# Mutational analysis of an antibody Fv against an archaeal DUF167 protein

The target, an archaeal DUF167 domain-containing protein, is modelled with the sequence: MKIKVRVKPNSEEQSVEKISSELFSEKGFDGLYFVRLKSSVEEGKANLELIKVLVRYFGREVKIKSGFTSRTKIVWVED

The starting antibody Fv is: VH: QITLKESGPTLVKPTQTLTLTCTFSGFSASKSGFRISWIRQPPGKALEWLALILFNDLKDNNPSLKSRLTVTKDTSKNQVVLTMTNMDPVDTATYYCARALPGNLLEYWGQGTLVTVSS VL: DIQMTQSPSSLSTSVGDRVTITCRASQGISKALAWYQQKPGKAPKLLIYEASKLQSGVASRFSGSGSGTDFTFTISSLQPEDVATYFCQQGGSVHTTFGQGTKLEIK

The two are predicted to dock like this:
Amino acid sequence: MKIKVRVKPNSEEQSVEKISSELFSEKGFDGLYFVRLKSSVEEGKANLELIKVLVRYFGREVKIKSGFTSRTKIVWVED
Amino acid sequence: QITLKESGPTLVKPTQTLTLTCTFSGFSASKSGFRISWIRQPPGKALEWLALILFNDLKDNNPSLKSRLTVTKDTSKNQVVLTMTNMDPVDTATYYCARALPGNLLEYWGQGTLVTVSS
Amino acid sequence: DIQMTQSPSSLSTSVGDRVTITCRASQGISKALAWYQQKPGKAPKLLIYEASKLQSGVASRFSGSGSGTDFTFTISSLQPEDVATYFCQQGGSVHTTFGQGTKLEIK
């Protein structure tokens, strides 16, 4: 499945928030997720942390498809 | 259909190591989406999450228990094993394994096994 | 870790009454909140997920609401079989945590 992810870096706690389908509906996406990360903005570190956090959340393999340097990313979740 | 069942000793002495086995059916430990959590509940008290293990052997433990916990899986036997070292009477609880969905949602639970820690 | 505070800790009421239980999270968790029912000697049963969504096979008298830090669980008309302990659970952070529970009894 393909999702949109908005990242907030420099947070005290990691979290994953699924945005209600009533508030988000966009063709080609199975959802919008707001993710807080502990890492600072430095790109490679935040992206690695994001992948780990999402794999824990979904229990599935995760790949960033686009937006590697953006706060809004397109992410593929295996299944 | 999905089932889980906990097995192991029901009585453990202080300082001993507890080993519990979760035997499951209806899903594969090697496939994406596999996620098992261990949870315990002291008599009359709140549930406490202990650990999880994923399809790719990624693990996470409750930080309040630190290195006391080890979780492993055996894909060919459909088993997940929890090991907890240095048991103490305060660790007396019913121990559950559960299949977790995204967001730590615990949809399918084992029946639980009571472990009593006493001299 | 995100702490979950449940209120009340116990409740005694009559069949047919409306029951309200609340949970407060120490940090915002959006709608990543679940409610469980646990009868004596049994594993918890999932009732509500994503704060307000009813799990399949759960009676419609159970409902949930809230977002952010304040959440409410409601039984619209208490039935004898609803005698149990009820727990909330936050699933937003990496390390899930549970409320201390509300023991529900019938007068």

The site comprises a helix and adjoining loop (target K52 to E61) and a stretch of loop and strand around target E13 to K18. Initially, the heavy chain engages the former and the light chain the latter. Numbering is sequential along each chain, and antibody residues carry a heavy-chain or light-chain label. All structures and binding outcomes are computed, and none has been tested experimentally. Each step mutates the incumbent, the best design so far.

## 1. Light-chain positions 93 and 94

In CDR-L3, S to R at position 93 accompanies V to L at position 94. The serine grazes target S15, and the valine rests against Q14. The predicted binding call is a gain, and both mutations are carried forward.

The arginine forms a salt bridge with target E13, despite lying near the positive R36, while the leucine reaches Q14, V53 and R56. Charge pairing, broader packing or both could be responsible.

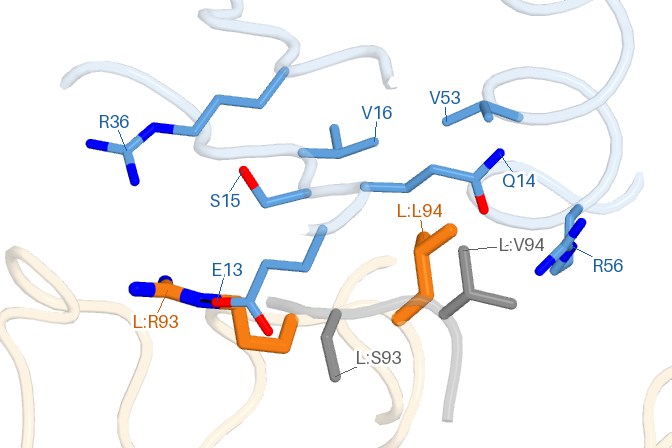
Light-chain S to R at position 93 and V to L at position 94 (old side chains gray, new orange), with target E13, Q14, R36, V53 and R56 (blue). The close-ups each come from a single predicted structure, whose polar contacts are dashed; the text counts only contacts that most of the models share.

## 2. Heavy-chain position 34

F to I at position 34 replaces a CDR-H1 ring in marginal contact with target G59. The mutant should bind far less avidly than the incumbent and is discarded. No reliable bound arrangement emerges; the ring may support the loop's shape.

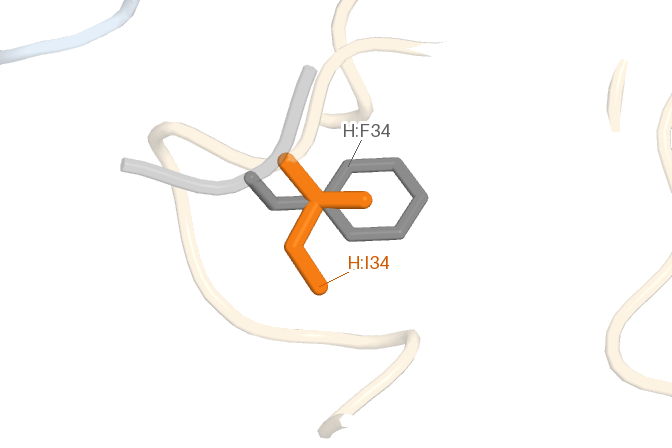
Heavy-chain F to I at position 34, with no target residue near enough to draw.

## 3. Heavy-chain position 103

The binder is altered by G to D at position 103, where CDR-H3 brushes target Y57. Its predicted grip is loosened, so glycine stays. The aspartate packs and hydrogen-bonds with Y57, but these contacts may not repay the cost of burying a charge or restricting the backbone.

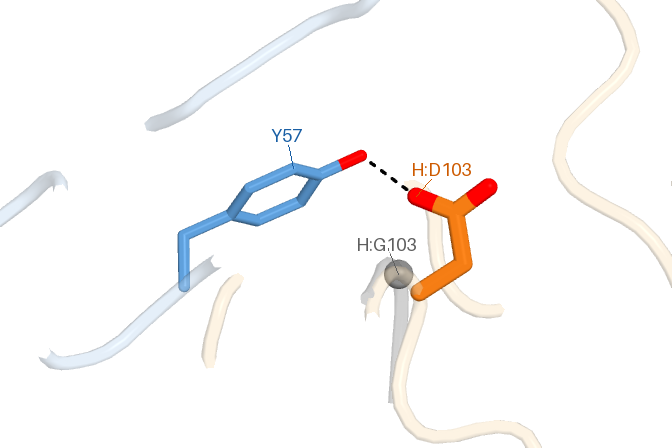
Heavy-chain G to D at position 103, with target Y57.

## 4. Light-chain position 93

R to Q at position 93 replaces the salt-bridge partner of target E13. Should it be made, recognition is expected to deteriorate, so arginine remains. Glutamine scarcely reaches E13, and light-chain L94 loses target Q14; either loss may matter in this background.

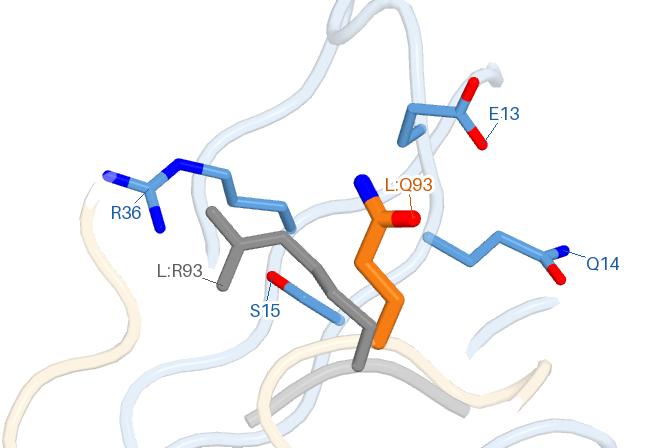
Light-chain R to Q at position 93, with target E13, Q14 and R36.

## 5. Heavy-chain positions 33 and 103

G to Q at position 33 is paired with G to Y at position 103. The first glycine shares a backbone hydrogen bond with target G59, and the second skims Y57. The computed call is a large loss, and neither mutation is kept. The complex cannot be modelled reliably, perhaps because one or both positions lack room for a large side chain.

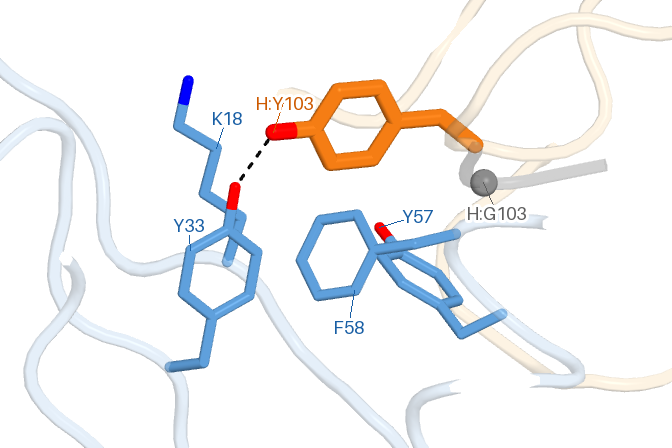
Heavy-chain G to Y at position 103, with target K18, Y33, Y57 and F58.

## 6. Heavy-chain position 55

F to H at position 55 changes a CDR-H2 ring lying across target G59, R60 and E61. The mutant should bind much less avidly, and the incumbent stands. No dependable placement is found, suggesting that a smaller, more polar ring covers this loop poorly.

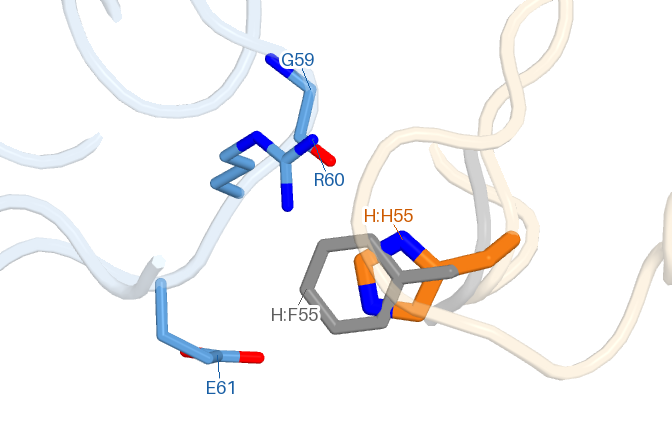
Heavy-chain F to H at position 55, with target G59, R60 and E61.

## 7. Heavy-chain positions 33 and 102

The binder receives G to F at position 33 and P to E at position 102. The glycine bonds to target G59, and the proline sits against Y57 and F58. The modelled grip is greatly loosened, and the pair is dropped.

Phenylalanine meets target R60 but forfeits the backbone bond, while glutamate brings charge against the same aromatic pair. Either change could be costly.

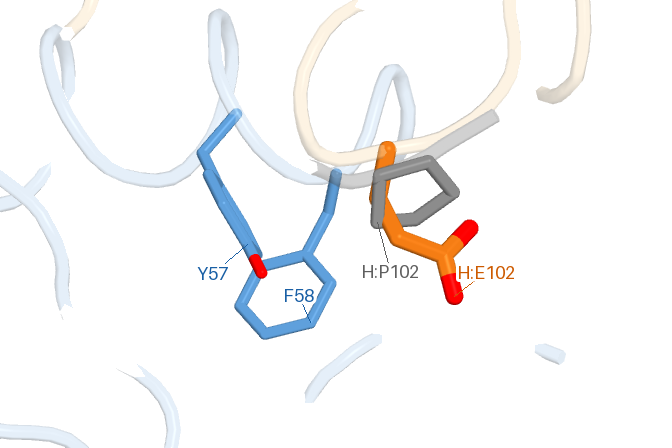
Heavy-chain P to E at position 102, with target Y57 and F58.

## 8. Heavy-chain position 35

R to Q at position 35 removes a CDR-H1 arginine that hydrogen-bonds to the backbone of target R56 and Y57. Recognition is predicted to improve, and the mutant becomes the incumbent.

Glutamine only skirts target R56 to G59, but heavy-chain G103 gains a backbone hydrogen bond with target Y57. Removing a positive charge near target R56 and R60 plausibly eases the approach.

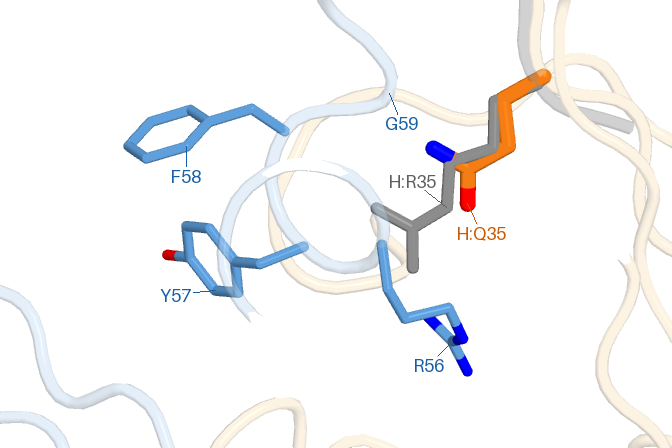
Heavy-chain R to Q at position 35, with target R56 to G59.

## 9. Light-chain position 30

S to R at position 30 lengthens a CDR-L1 side chain resting on target E17. The predicted call is a gain, and the mutation is retained. Arginine forms a salt bridge with E17 and lies against I19 and F34, while light-chain R93 now also pairs with target E17. A long, positively tipped side chain appears to suit this mixed acidic and nonpolar surface.

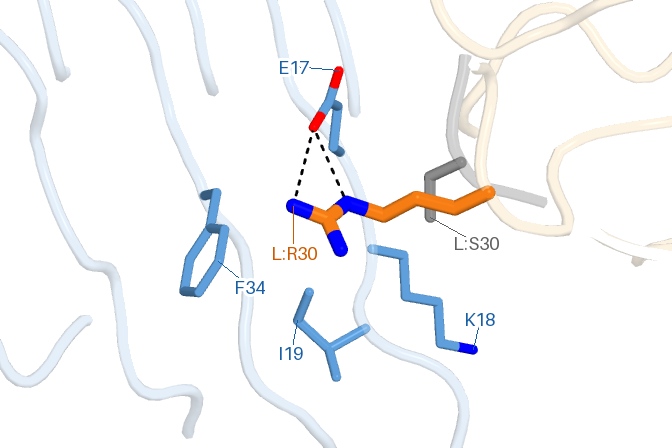
Light-chain S to R at position 30, with target E17, I19 and F34.

## 10. Heavy-chain position 35

Q to F at position 35 replaces the glutamine lightly touching target R56 to G59. The mutant should bind about as the incumbent does, so glutamine stays. The ring contacts F58 and G59 without evident benefit, suggesting that neutrality matters more here than packing.

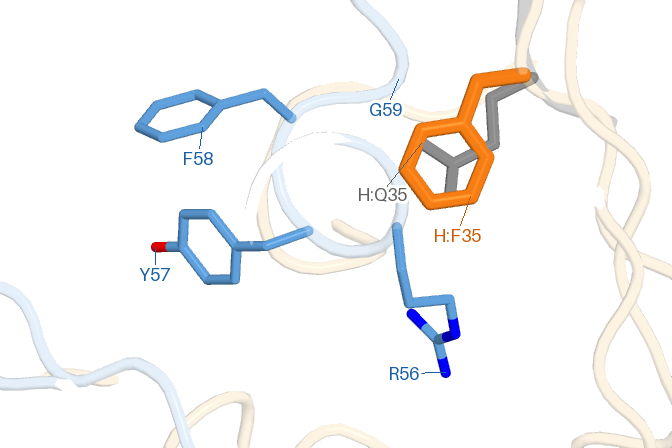
Heavy-chain Q to F at position 35, with target R56 to G59.

## 11. Heavy-chain position 102

The binder is altered by P to N at position 102, which lies against target Y57 and F58. Its predicted grip is loosened, and proline is kept. Asparagine touches the same residues, so proline's advantage probably lies in its nonpolar ring or its rigidity.

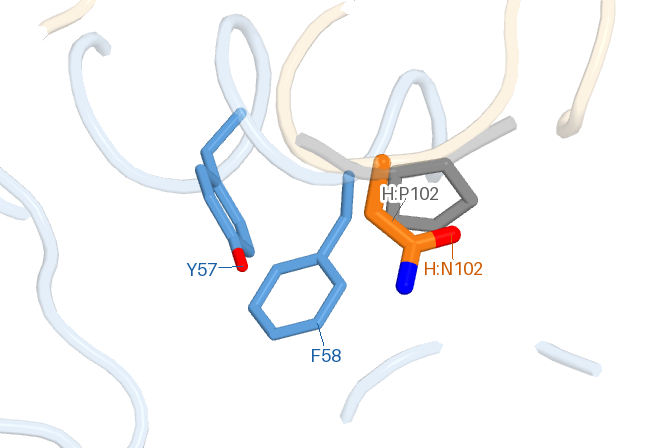
Heavy-chain P to N at position 102, with target Y57 and F58.

## 12. Heavy-chain position 55 and light-chain position 28

Heavy-chain F to I at position 55 joins light-chain G to A at position 28. The ring covers target G59 to E61, and the glycine grazes E17. Should both be made, recognition is expected to deteriorate; neither is adopted.

Isoleucine hardly reaches target G59, and nearby heavy-chain contacts with target V55, R56 and E61 disappear. Alanine still grazes E17, which points to the missing ring without isolating it.

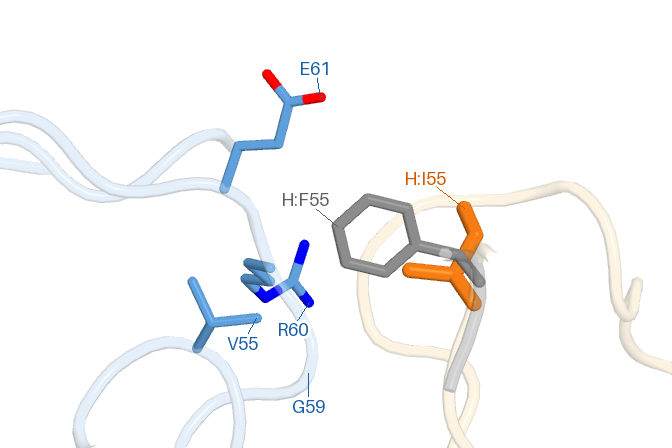
Heavy-chain F to I at position 55, with target V55 and G59 to E61.

## 13. Light-chain positions 91 and 93

G to M at position 91 accompanies R to S at position 93. The glycine brushes target Y57, while the arginine pairs with E13 and E17 near R36. The computed call is essentially no change, and the incumbent stands.

Neither new residue holds a stable target contact, so the contacts leave this tolerance unexplained. Light-chain R30, absent in step 4, may make the arginine more dispensable.

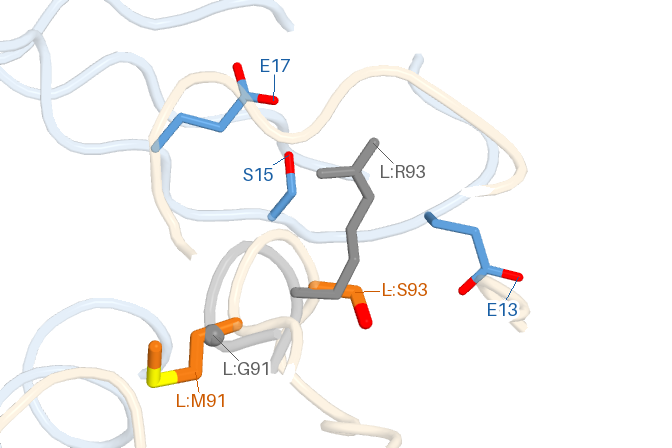
Light-chain G to M at position 91 and R to S at position 93, with target E13, S15 and E17.

## 14. Heavy-chain position 32

S to H at position 32 replaces a CDR-H1 serine that touches target E78 and hydrogen-bonds to the E61 backbone. The mutant should bind much as the incumbent does and is not adopted. Histidine preserves both contacts and adds R60, perhaps offsetting the loss of the bond between heavy-chain G103 and target Y57.

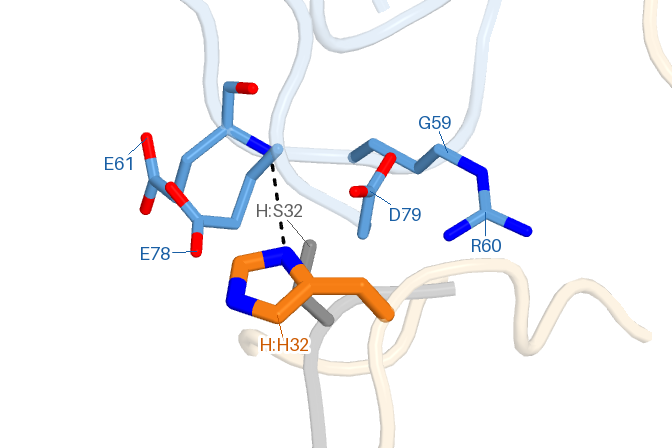
Heavy-chain S to H at position 32, with target R60, E61 and E78.

## 15. Heavy-chain position 33 and light-chain position 28

The binder receives heavy-chain G to N at position 33 and light-chain G to A at position 28. These glycines respectively bond to target G59 and skim E17. The modelled grip is loosened, so both remain.

Asparagine meets target R60, but the G59 bond is lost, as is that from heavy-chain S32 to target E61. Alanine's contact is unchanged, making a disturbed CDR-H1 the likelier cause.

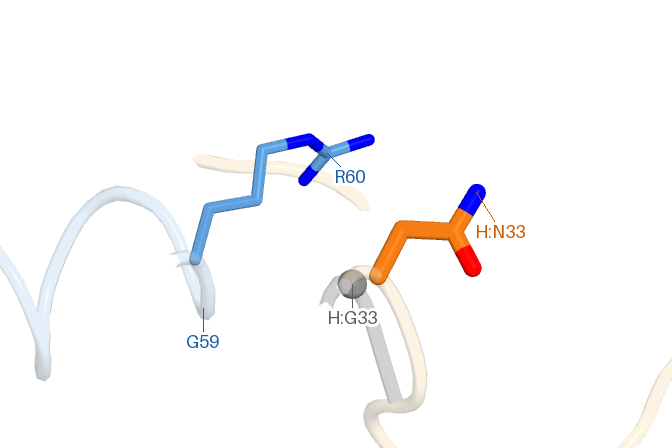
Heavy-chain G to N at position 33, with target G59 and R60.

## 16. Heavy-chain position 55 and light-chain position 50

Heavy-chain F to L at position 55 is combined with light-chain E to L at position 50. The ring spans target G59 to E61, and the CDR-L2 glutamate forms a salt bridge with K18. Recognition is predicted to deteriorate sharply, and the incumbent stands. No trustworthy complex results; losing the ring, the charge pair or both may be responsible.

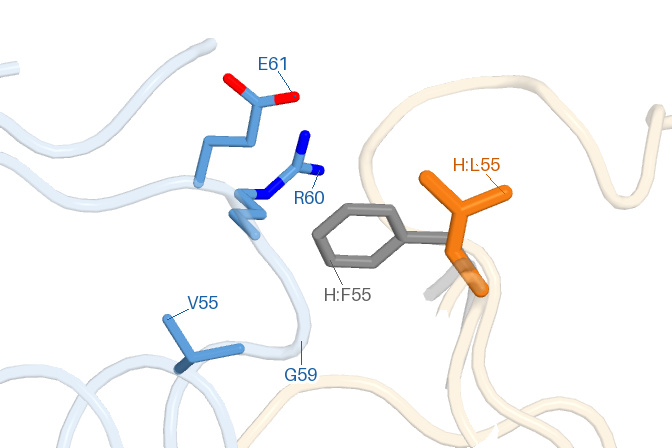
Heavy-chain F to L at position 55, superimposed on the incumbent's pose, with target V55 and G59 to E61.

## 17. Light-chain position 94

L to V at position 94 shortens a residue that packs against target R56 and shares a backbone hydrogen bond with it. The predicted call is a loss, so leucine stays. Valine keeps both interactions and adds Q14, so the contacts do not explain the result; leucine's longer reach may simply fit better.

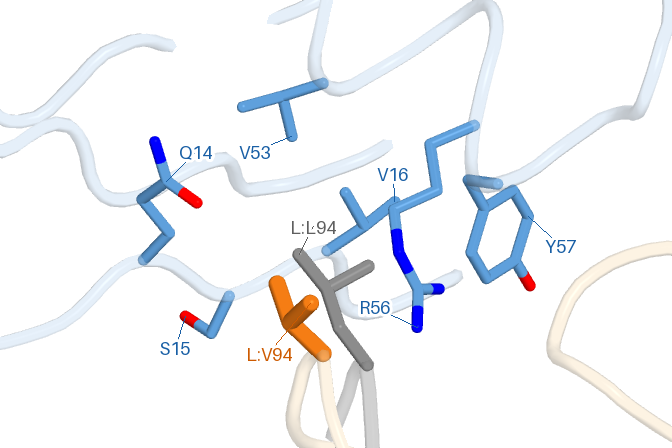
Light-chain L to V at position 94, with target Q14, V53 and R56.

## The resulting design and the target's preferences

The best design is that of step 9, predicted to bind far better than the start. It carries heavy-chain Q35 and light-chain R30, R93 and L94.

Its sequence is: VH: QITLKESGPTLVKPTQTLTLTCTFSGFSASKSGFQISWIRQPPGKALEWLALILFNDLKDNNPSLKSRLTVTKDTSKNQVVLTMTNMDPVDTATYYCARALPGNLLEYWGQGTLVTVSS VL: DIQMTQSPSSLSTSVGDRVTITCRASQGIRKALAWYQQKPGKAPKLLIYEASKLQSGVASRFSGSGSGTDFTFTISSLQPEDVATYFCQQGGRLHTTFGQGTKLEIK

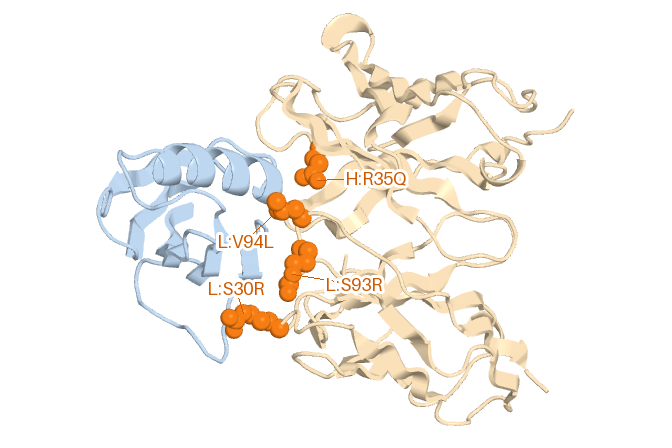
The final complex, with the target pale blue, the binder pale orange and side chains that differ from the start as orange spheres.

At the target's helix and adjoining loop, the predictions favor nonpolar packing and close backbone approach. Heavy-chain F55 covers target G59 to E61, heavy-chain P102 meets target Y57 and F58, and light-chain L94 lies against target R56. Glycine is preferred at heavy-chain position 103 and probably 33, although the latter is only mutated in pairs. Heavy-chain position 35 favors neutral glutamine or phenylalanine over arginine, while position 32 accepts serine or histidine.

Along the strand, the predictions favor complementary charge, most clearly light-chain R30 against target E17. Support for light-chain R93 depends on context, and the salt bridges from light-chain E50 to target K18 and heavy-chain D60 to target R56 persist without being tested alone. The predictions disfavor replacing heavy-chain F34 or F55, placing polar residues at heavy-chain position 102, or enlarging the heavy-chain interface glycines, even where that adds contacts.